The nanobody covered a patch of its target, a DUF3489 domain-containing protein from Sphingomonadales, where an exposed β-strand ran beside a helix. The surface mixed acidic and basic side chains with small hydrophobic spots. Every structure and outcome here was computed, and none was measured.

Target sequence: MTDTTTVEAVPKEKRQTKASKVEALLARNAGATLEQMCEATGWQAHTCRAFMSGLRKKGREIVRETGKAGQSNYRFGAVKAATKAS

Starting nanobody: QVQLQESGGGLVQAGGSLRLSCAASGSISSIIRSGWYRQAPGKLRELVAAIDDRGITLYADSVKGRFTISRDNAKNTVYLQMNSLKAEDTAVYYCNALIREGDELNLYWGQGTQVTVSS

Backbone model:
């Protein structure tokens, strides 16, 4: 059974630019909250969540963590081998 | 809801050994990875060791050959065996666990346990 979904309404340049912003935020060690992703792109929350779902389907690991104030923070990757030099 | 509890910290002489435990409790679905981190006063928190659900391990260079991470899946517990302890190992040690809960991967942290190595 195949789900026929076609995404043709969004210009490639603008979607790639907003997508690049979200991916850059998720790549930070600090990650980003949903609010930060929405502010950076102008997207609604459900669009940001759908974008992250698409990244998960492509095999990207997105880690969610609840902060002290109850907000959800998202970032790529759970475990990194990189040594942090400061 | 998941809670992590560290135990096994304390005061130990340089050259000595300690074994830390991190027990996960609550509604535990699937633990994908567990890790030990440490933070000394005035320093950033750093990864010490990690182990995934296939048993693959990773260690910080500063602890290789001295520390061993292991897990007991039946007890949802992760251990850190610390041998040949040095003064620079003094820190608060935190465990974490990355747990799959539905479509989400949720990261939980313990409260920390103090390890103090006297010379």
């Amino acid at each position: 059974m195949t789900d026929t979904t076609t995404v043709e309404a969004v210009p490639k340049e603008k979607r790639q630019t907003k997508a690049s912003k979200v991916e850059a935020l998720l790549a930070r060690n600090a990650g980003a909250t949903l609010e930060q992703m929405c502010e950076a792109t102008g997207w609604q929350a459900h669009t940001c969540r759908a974008f992250m779902s698409g990244l998960r389907k492509k095999g990207r690991e997105i880690v969610r963590e609840t902060g002290k104030a109850g907000q959800s923070n998202y970032r790529f990757g759970a475990v990194k081998a990189a040594t942090k030099a400061s | 809801q998941v809670q992590l509890q560290e135990s096994g910290g304390g005061l130990v002489q340089a050259g000595g050994s300690l074994r830390l435990s991190c027990a996960a409790s609550g509604s535990i679905s699937s633990i994908i990875r567990s890790g030990w981190y440490r933070q000394a006063p005035g320093k950033l928190r750093e990864l010490v060791a990690a182990i995934d659900d296939r048993g693959i391990t990773l260690y910080a260079d500063s602890v290789k050959g001295r520390f061993t991470i292991s897990r007991d899946n039946a007890k949802n517990t992760v251990y850190l065996q610390m041998n040949s302890l040095k003064a620079e190992d003094t820190a608060v040690y935190y465990c974490n666990a990355l747990i799959r809960e539905g479509d989400e991967l949720n990261l939980y942290w313990g409260q920390g346990t103090q390890v103090t190595v006297s010379s």

Numbering is sequential along each chain and follows no antibody scheme. At the start, the binder's CDR3 lay along the target strand, with L105 and L107 forming backbone hydrogen bonds to target R64. Binder L98 and L107 packed against target V63, while binder R33 and E104 formed salt bridges with target E61 and R56, respectively.

## Step 1: position 103

D103E was predicted to make the nanobody bind better. In CDR3, D103 had only grazed target R56, whereas E103 formed a salt bridge with it. Glutamate carries the same charge one carbon farther out, which probably supplied the missing reach. As the pose shifted, binder E104 gained packing against target R64 and binder L107 lost it against target E65. This variant became the running best.

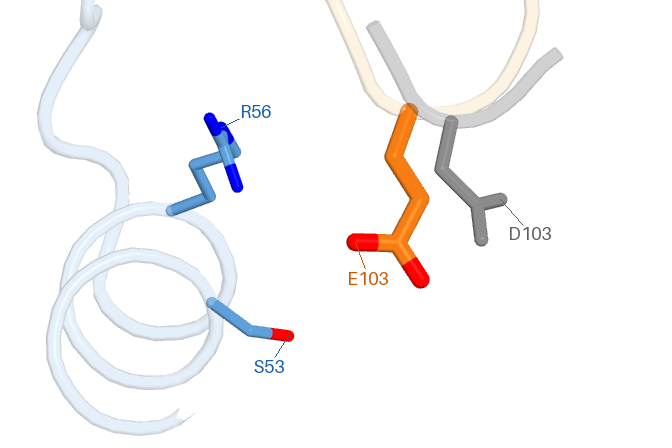
D103E near target S53 and R56, with the old side chain gray, the new one orange and target residues blue. Here and below, any dashes link polar atoms that lie close in one sampled model; some don't hold up in repeat predictions, and the text doesn't count them.

## Step 2: positions 33, 58, 59 and 104

In our computational screen, R33Q, L58K, Y59A and E104F together were predicted to weaken binding. Binder F104 packed against target I62, R64 and Y74 but gave up the salt bridge to R56. The other three positions lost their target contacts. In the shifted pose, binder R100 took over the bridge to target E61 but approached the like-charged R56. The new packing apparently did not repay these losses.

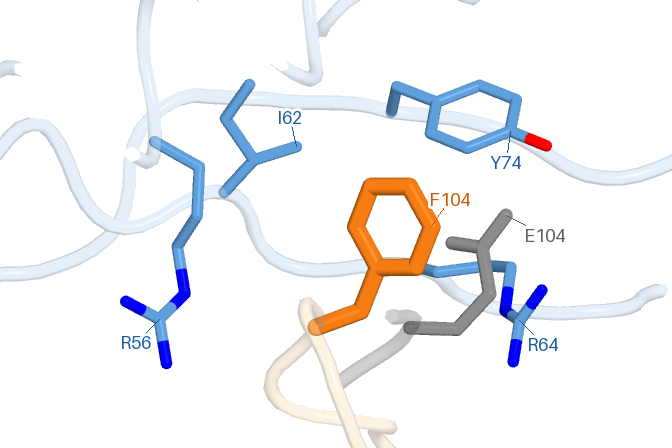
E104F with target R56, I62, R64 and Y74.

## Step 3: positions 56, 58, 104 and 105

Against the running best, I56G, L58F, E104Q and L105Y gave much weaker predicted binding. No reliable pose emerged. Glutamine removed the charge that had paired with target R56, and tyrosine added bulk beside target E61, but neither could be singled out.

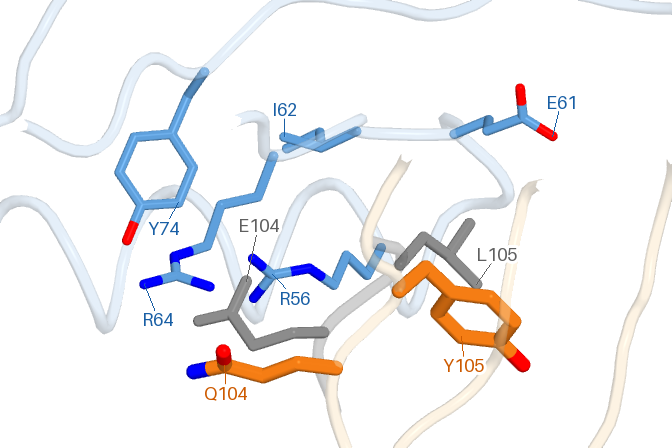
L105Y and E104Q overlaid on the earlier pose, with target R56, E61, I62, R64 and Y74.

## Step 4: positions 32, 58, 99 and 106

I32D, L58V, I99V and N106D made the nanobody bind better in the model. Binder N106 had hydrogen-bonded to target R64, and the similarly sized but charged D106 formed a salt bridge there. With a shift in pose, binder E104 also bridged to R64, and binder L107 regained its packing against target E65. In CDR2, V58 rested on target A82, where L58 had rested on K84.

Binder V99 made no lasting contact, and D32 sat near the like-charged target E61. The extra pairing around R64 was a plausible source of the gain, though no substitution was tested alone. All four were carried into the new running best.

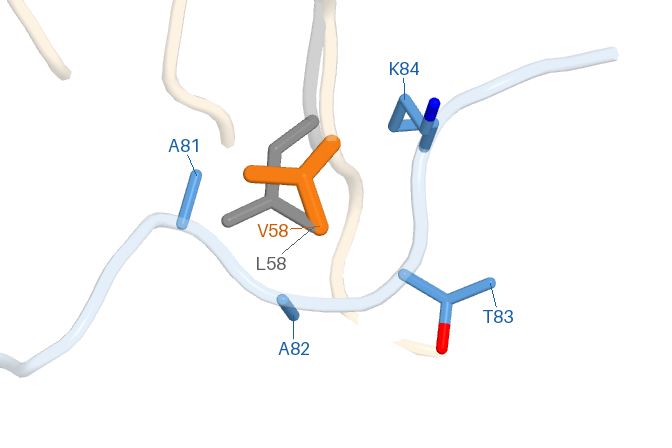
L58V with target A81, A82, T83 and K84.

## Step 5: position 105

L105F was predicted to weaken binding sharply. Phenylalanine kept the backbone hydrogen bond to target R64 but lost leucine's packing against target E61. The salt bridge from binder E103 to target R56 also disappeared. This suggested that leucine's shape helped seat the loop in a way that a flat ring could not.

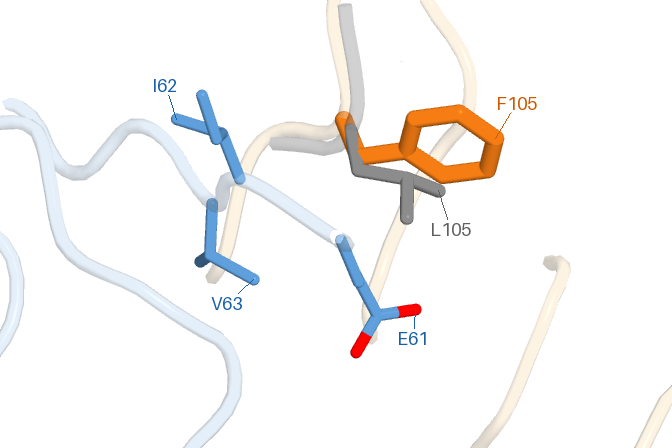
L105F with target E61, I62 and V63.

## Step 6: position 107

Compared with the running best, L107F was far weaker in predicted binding. Leucine had packed against target V63 and E65 while its backbone paired with R64. The variant could not be placed with confidence, so hydrophobicity alone seemed insufficient here.

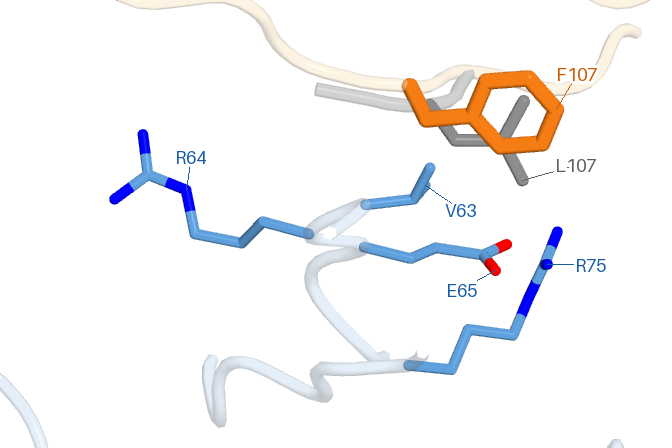
L107F overlaid on the earlier pose, with target V63, R64, E65 and R75.

## Step 7: positions 56, 57, 58 and 105

I56Y, T57D, V58L and L105V left the nanobody with much poorer predicted binding. Its placement became uncertain. Valine is shorter than leucine and might not have reached target E61, but the three CDR2 substitutions, facing target A82 to K84, could also have contributed.

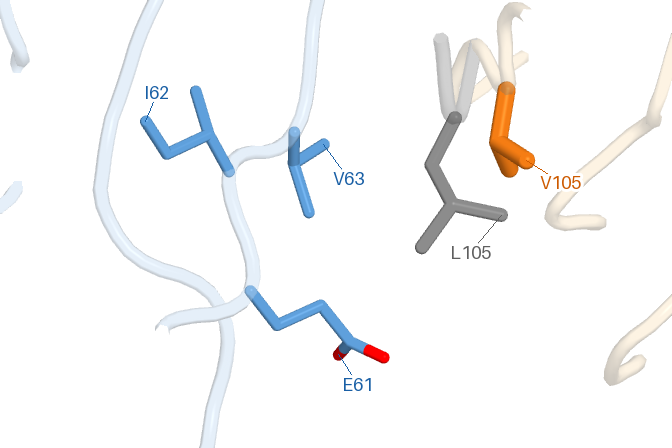
L105V overlaid on the earlier pose, with target E61, I62 and V63.

## Step 8: positions 33, 56, 58 and 103

The screen predicted that R33K, I56L, V58I and E103H would greatly weaken binding. Binder K33 kept a positive charge yet lost the bridge to target E61, and H103 only brushed target R56. Both CDR2 positions lost their packing, as did binder E104 against target R64. Three of these substitutions looked conservative, yet none of the three preserved its contact.

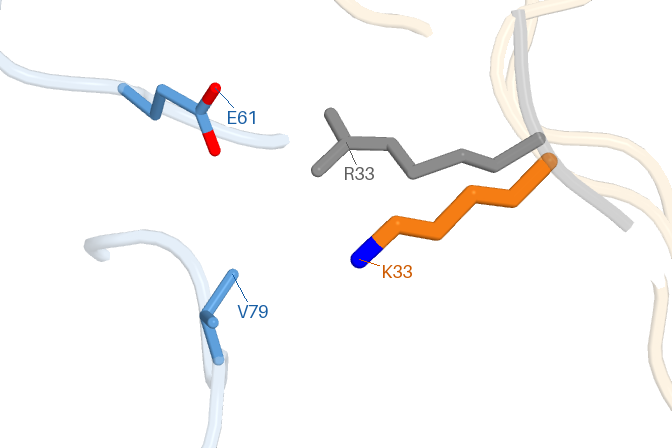
R33K with target E61 and V79.

## Step 9: position 98

L98F and the running best were about equivalent in predicted binding. Phenylalanine packed against target V63 just as leucine had. This CDR3 position seemed to have room for a ring without profiting from it, so L98 was kept.

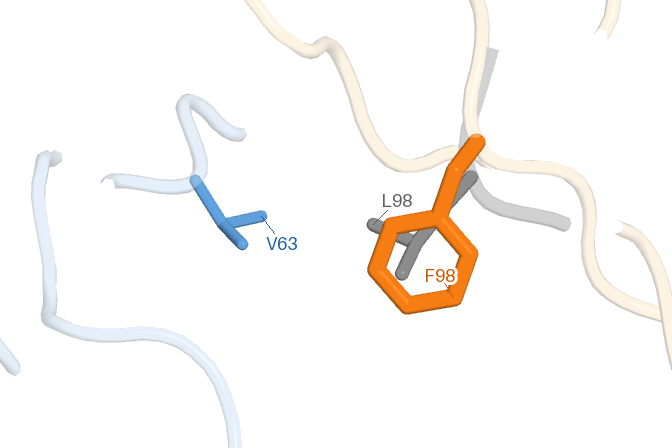
L98F with target V63.

## Step 10: positions 58, 98, 104 and 107

With V58F, L98W, E104W and L107M, the nanobody was expected to bind far worse. The model found no dependable arrangement. Tryptophan at 104 removed the carboxylate shared by target R56 and R64, and both binder leucines on target V63 were replaced at once, leaving several possible causes.

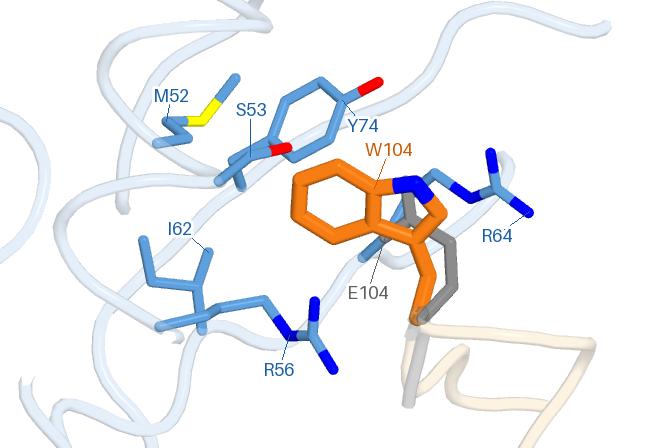
E104W with target M52, S53, R56, I62, R64 and Y74.

## Step 11: positions 33, 56, 98 and 107

R33H, I56R, L98R and L107Y were predicted to weaken binding greatly. No convincing complex formed in the model. The new arginines replaced hydrophobic side chains beside target K84 and V63, where a positive charge was probably unwelcome. The mostly neutral histidine was also a poor candidate for pairing with target E61.

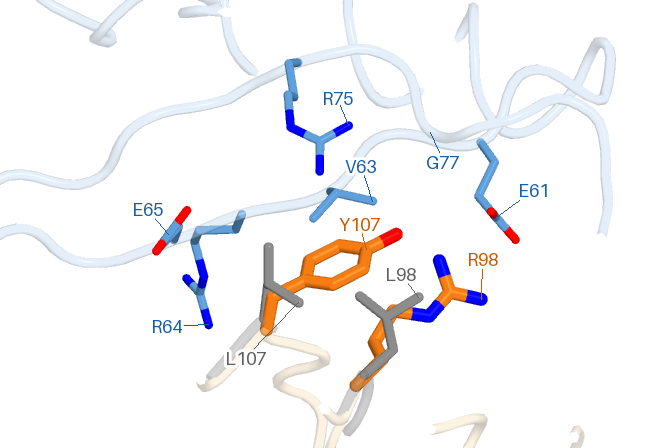
L107Y and L98R overlaid on the earlier pose, with target E61, V63, R64, E65, R75 and G77.

## Step 12: position 57

Set beside the running best, T57R gave roughly the same predicted binding. Threonine had only skimmed target T83 and K84, and arginine made no persistent contact in the shifted pose. This CDR2 position appeared peripheral, and T57 stayed.

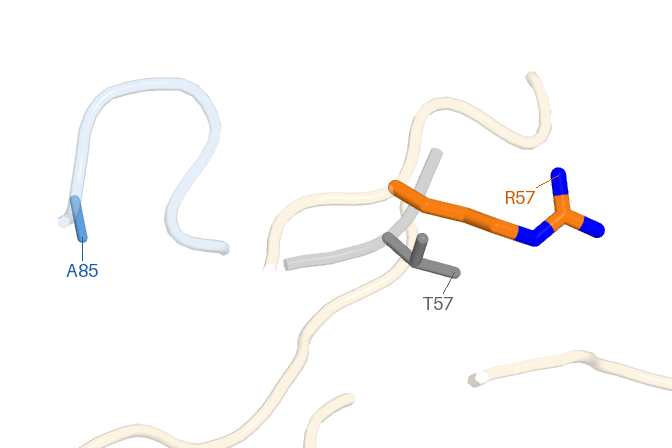
T57R with target A85.

## Step 13: position 33

R33Y made the modelled binding far worse. Tyrosine could not reproduce the salt bridge from CDR1 to target E61, and no trustworthy pose remained. Because it was the only substitution, it pointed to R33 as an anchor.

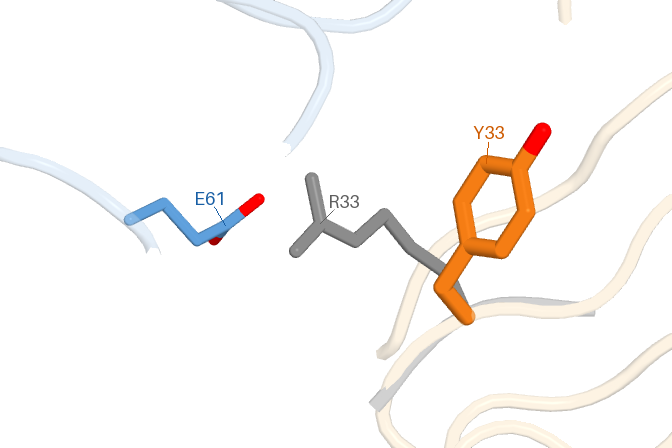
R33Y overlaid on the earlier pose, with target E61.

## Step 14: positions 57, 103, 106 and 107

In the screen, T57Q, E103W, D106Y and L107H were predicted to weaken binding severely. The pose was unresolved. Two acids that had paired with target R56 and R64 were gone, along with a leucine on target V63, and their effects could not be separated.

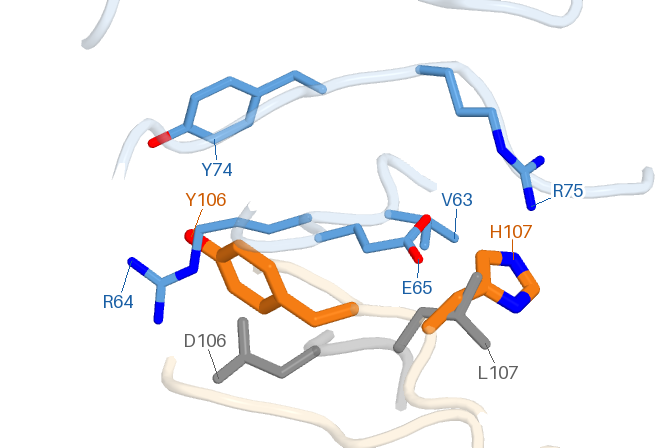
L107H and D106Y overlaid on the earlier pose, with target V63, R64, E65, Y74 and R75.

## Step 15: positions 33, 56, 57 and 106

Relative to the running best, R33I, I56L, T57S and D106Q were much weaker in predicted binding. The variant had no well-defined position on the target. It lacked the charges that had bridged to target E61 and R64, which probably mattered more than the mild CDR2 changes.

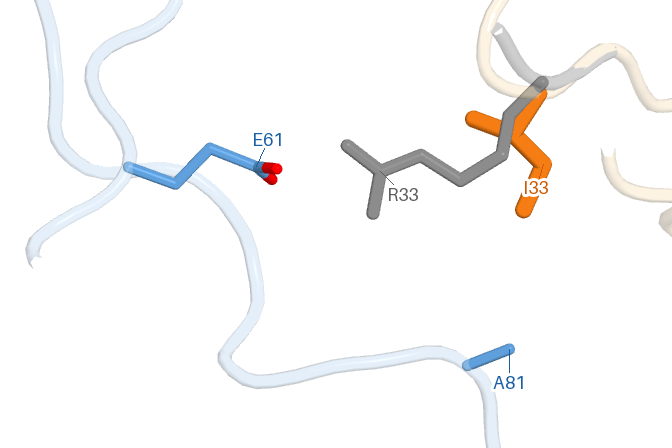
R33I overlaid on the earlier pose, with target E61 and A81.

## Step 16: positions 56, 57, 103 and 107

I56W, T57Q, E103D and L107Y were expected to make the nanobody bind much worse. No credible pose was obtained. E103D undid the longer reach toward target R56, while L107Y put a ring at a position where phenylalanine alone had fared badly.

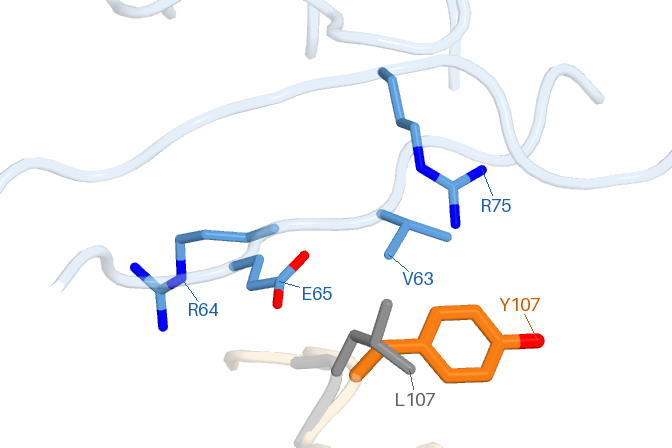
L107Y overlaid on the earlier pose, with target V63, R64, E65 and R75.

## Step 17: position 107

L107E was predicted to weaken binding steeply. The nanobody's placement was again unreliable. A carboxylate would suit neither the hydrophobic target V63 nor the acidic E65. Taken with L107F, this suggested that the site needed both leucine's nonpolar character and its shape.

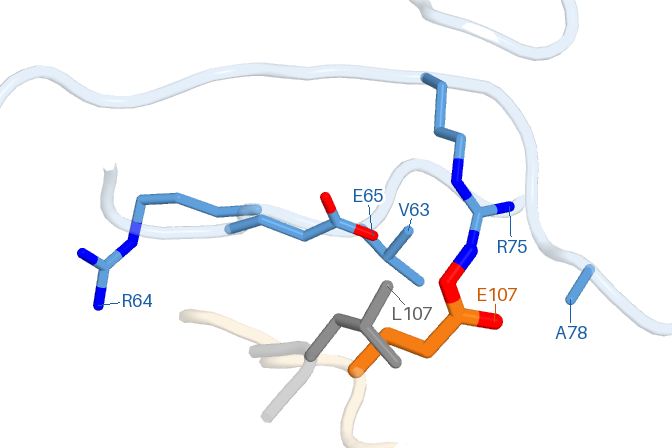
L107E with target V63, R64, E65, R75 and A78.

## Step 18: position 33

R33V was weaker than the running best in predicted binding. The salt bridge to target E61 was lost, and the nanobody adopted a different pose, with V33 against target A24 and R28. The relocation supported the idea that arginine held the original arrangement in place.

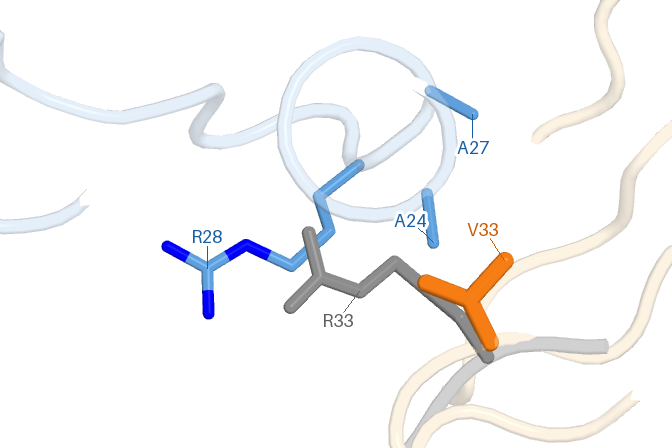
R33V with target A24, A27 and R28, with the old binder overlaid on the new pose.

## Step 19: positions 33, 58, 104 and 107

R33H, V58I, E104D and L107A made the computed binding far worse. The pose could not be established. Beyond the loss of binder R33, aspartate may have been too short to span target R56 and R64, and alanine too small to cover target V63.

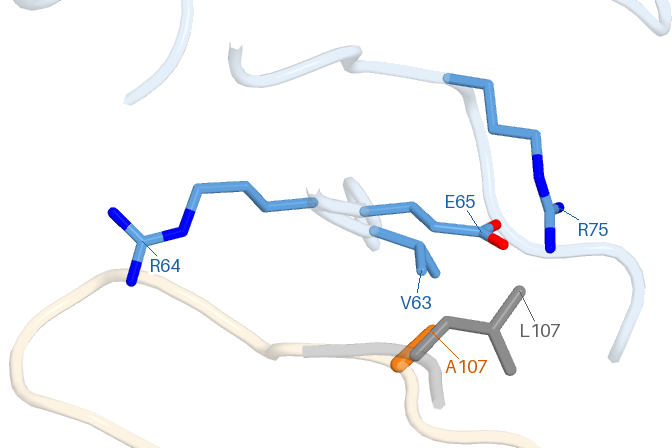
L107A with target V63, R64, E65 and R75.

## What the predictions favored

The best design overall came from step 4 and carried I32D, L58V, I99V, D103E and N106D. Its predicted binding was far better than that of the starting nanobody, although the modelled interface was only moderately confident.

Final nanobody: QVQLQESGGGLVQAGGSLRLSCAASGSISSIDRSGWYRQAPGKLRELVAAIDDRGITVYADSVKGRFTISRDNAKNTVYLQMNSLKAEDTAVYYCNALVREGEELDLYWGQGTQVTVSS

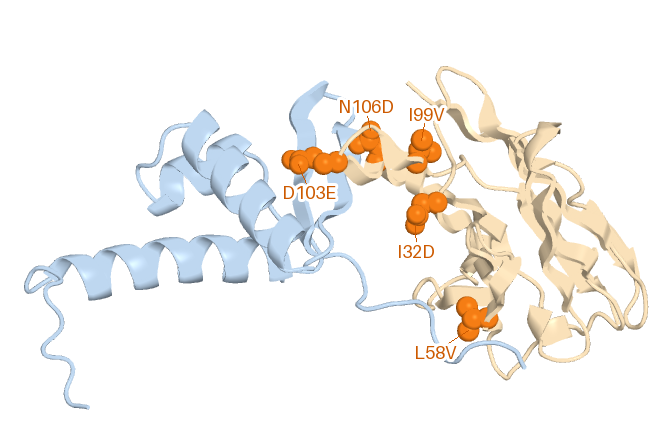
The final complex, with the target pale blue, the binder pale orange and side chains that differ from the start shown as orange spheres.

The predictions favored a CDR3 paired backbone to backbone with the target strand at R64, with acids facing the target's arginines. Binder E103 reached R56, D106 met R64, and E104 spanned both. Of these acids, only E103 was tested in isolation.

The models also preferred leucine at binder positions 105 and 107, packed against target E61, V63 and E65, and arginine at binder position 33, paired with E61. Binder position 98 accepted leucine or phenylalanine against target V63, and position 57 tolerated arginine. Binder I56 and V58 packed against target K84 and A82, though their individual value remained unclear.

The changes to avoid, by these predictions, were replacing binder R33, putting a ring at 105 or 107, and putting an acid at 107. Removing the CDR3 acids also looked risky, although that evidence came only from combined substitutions.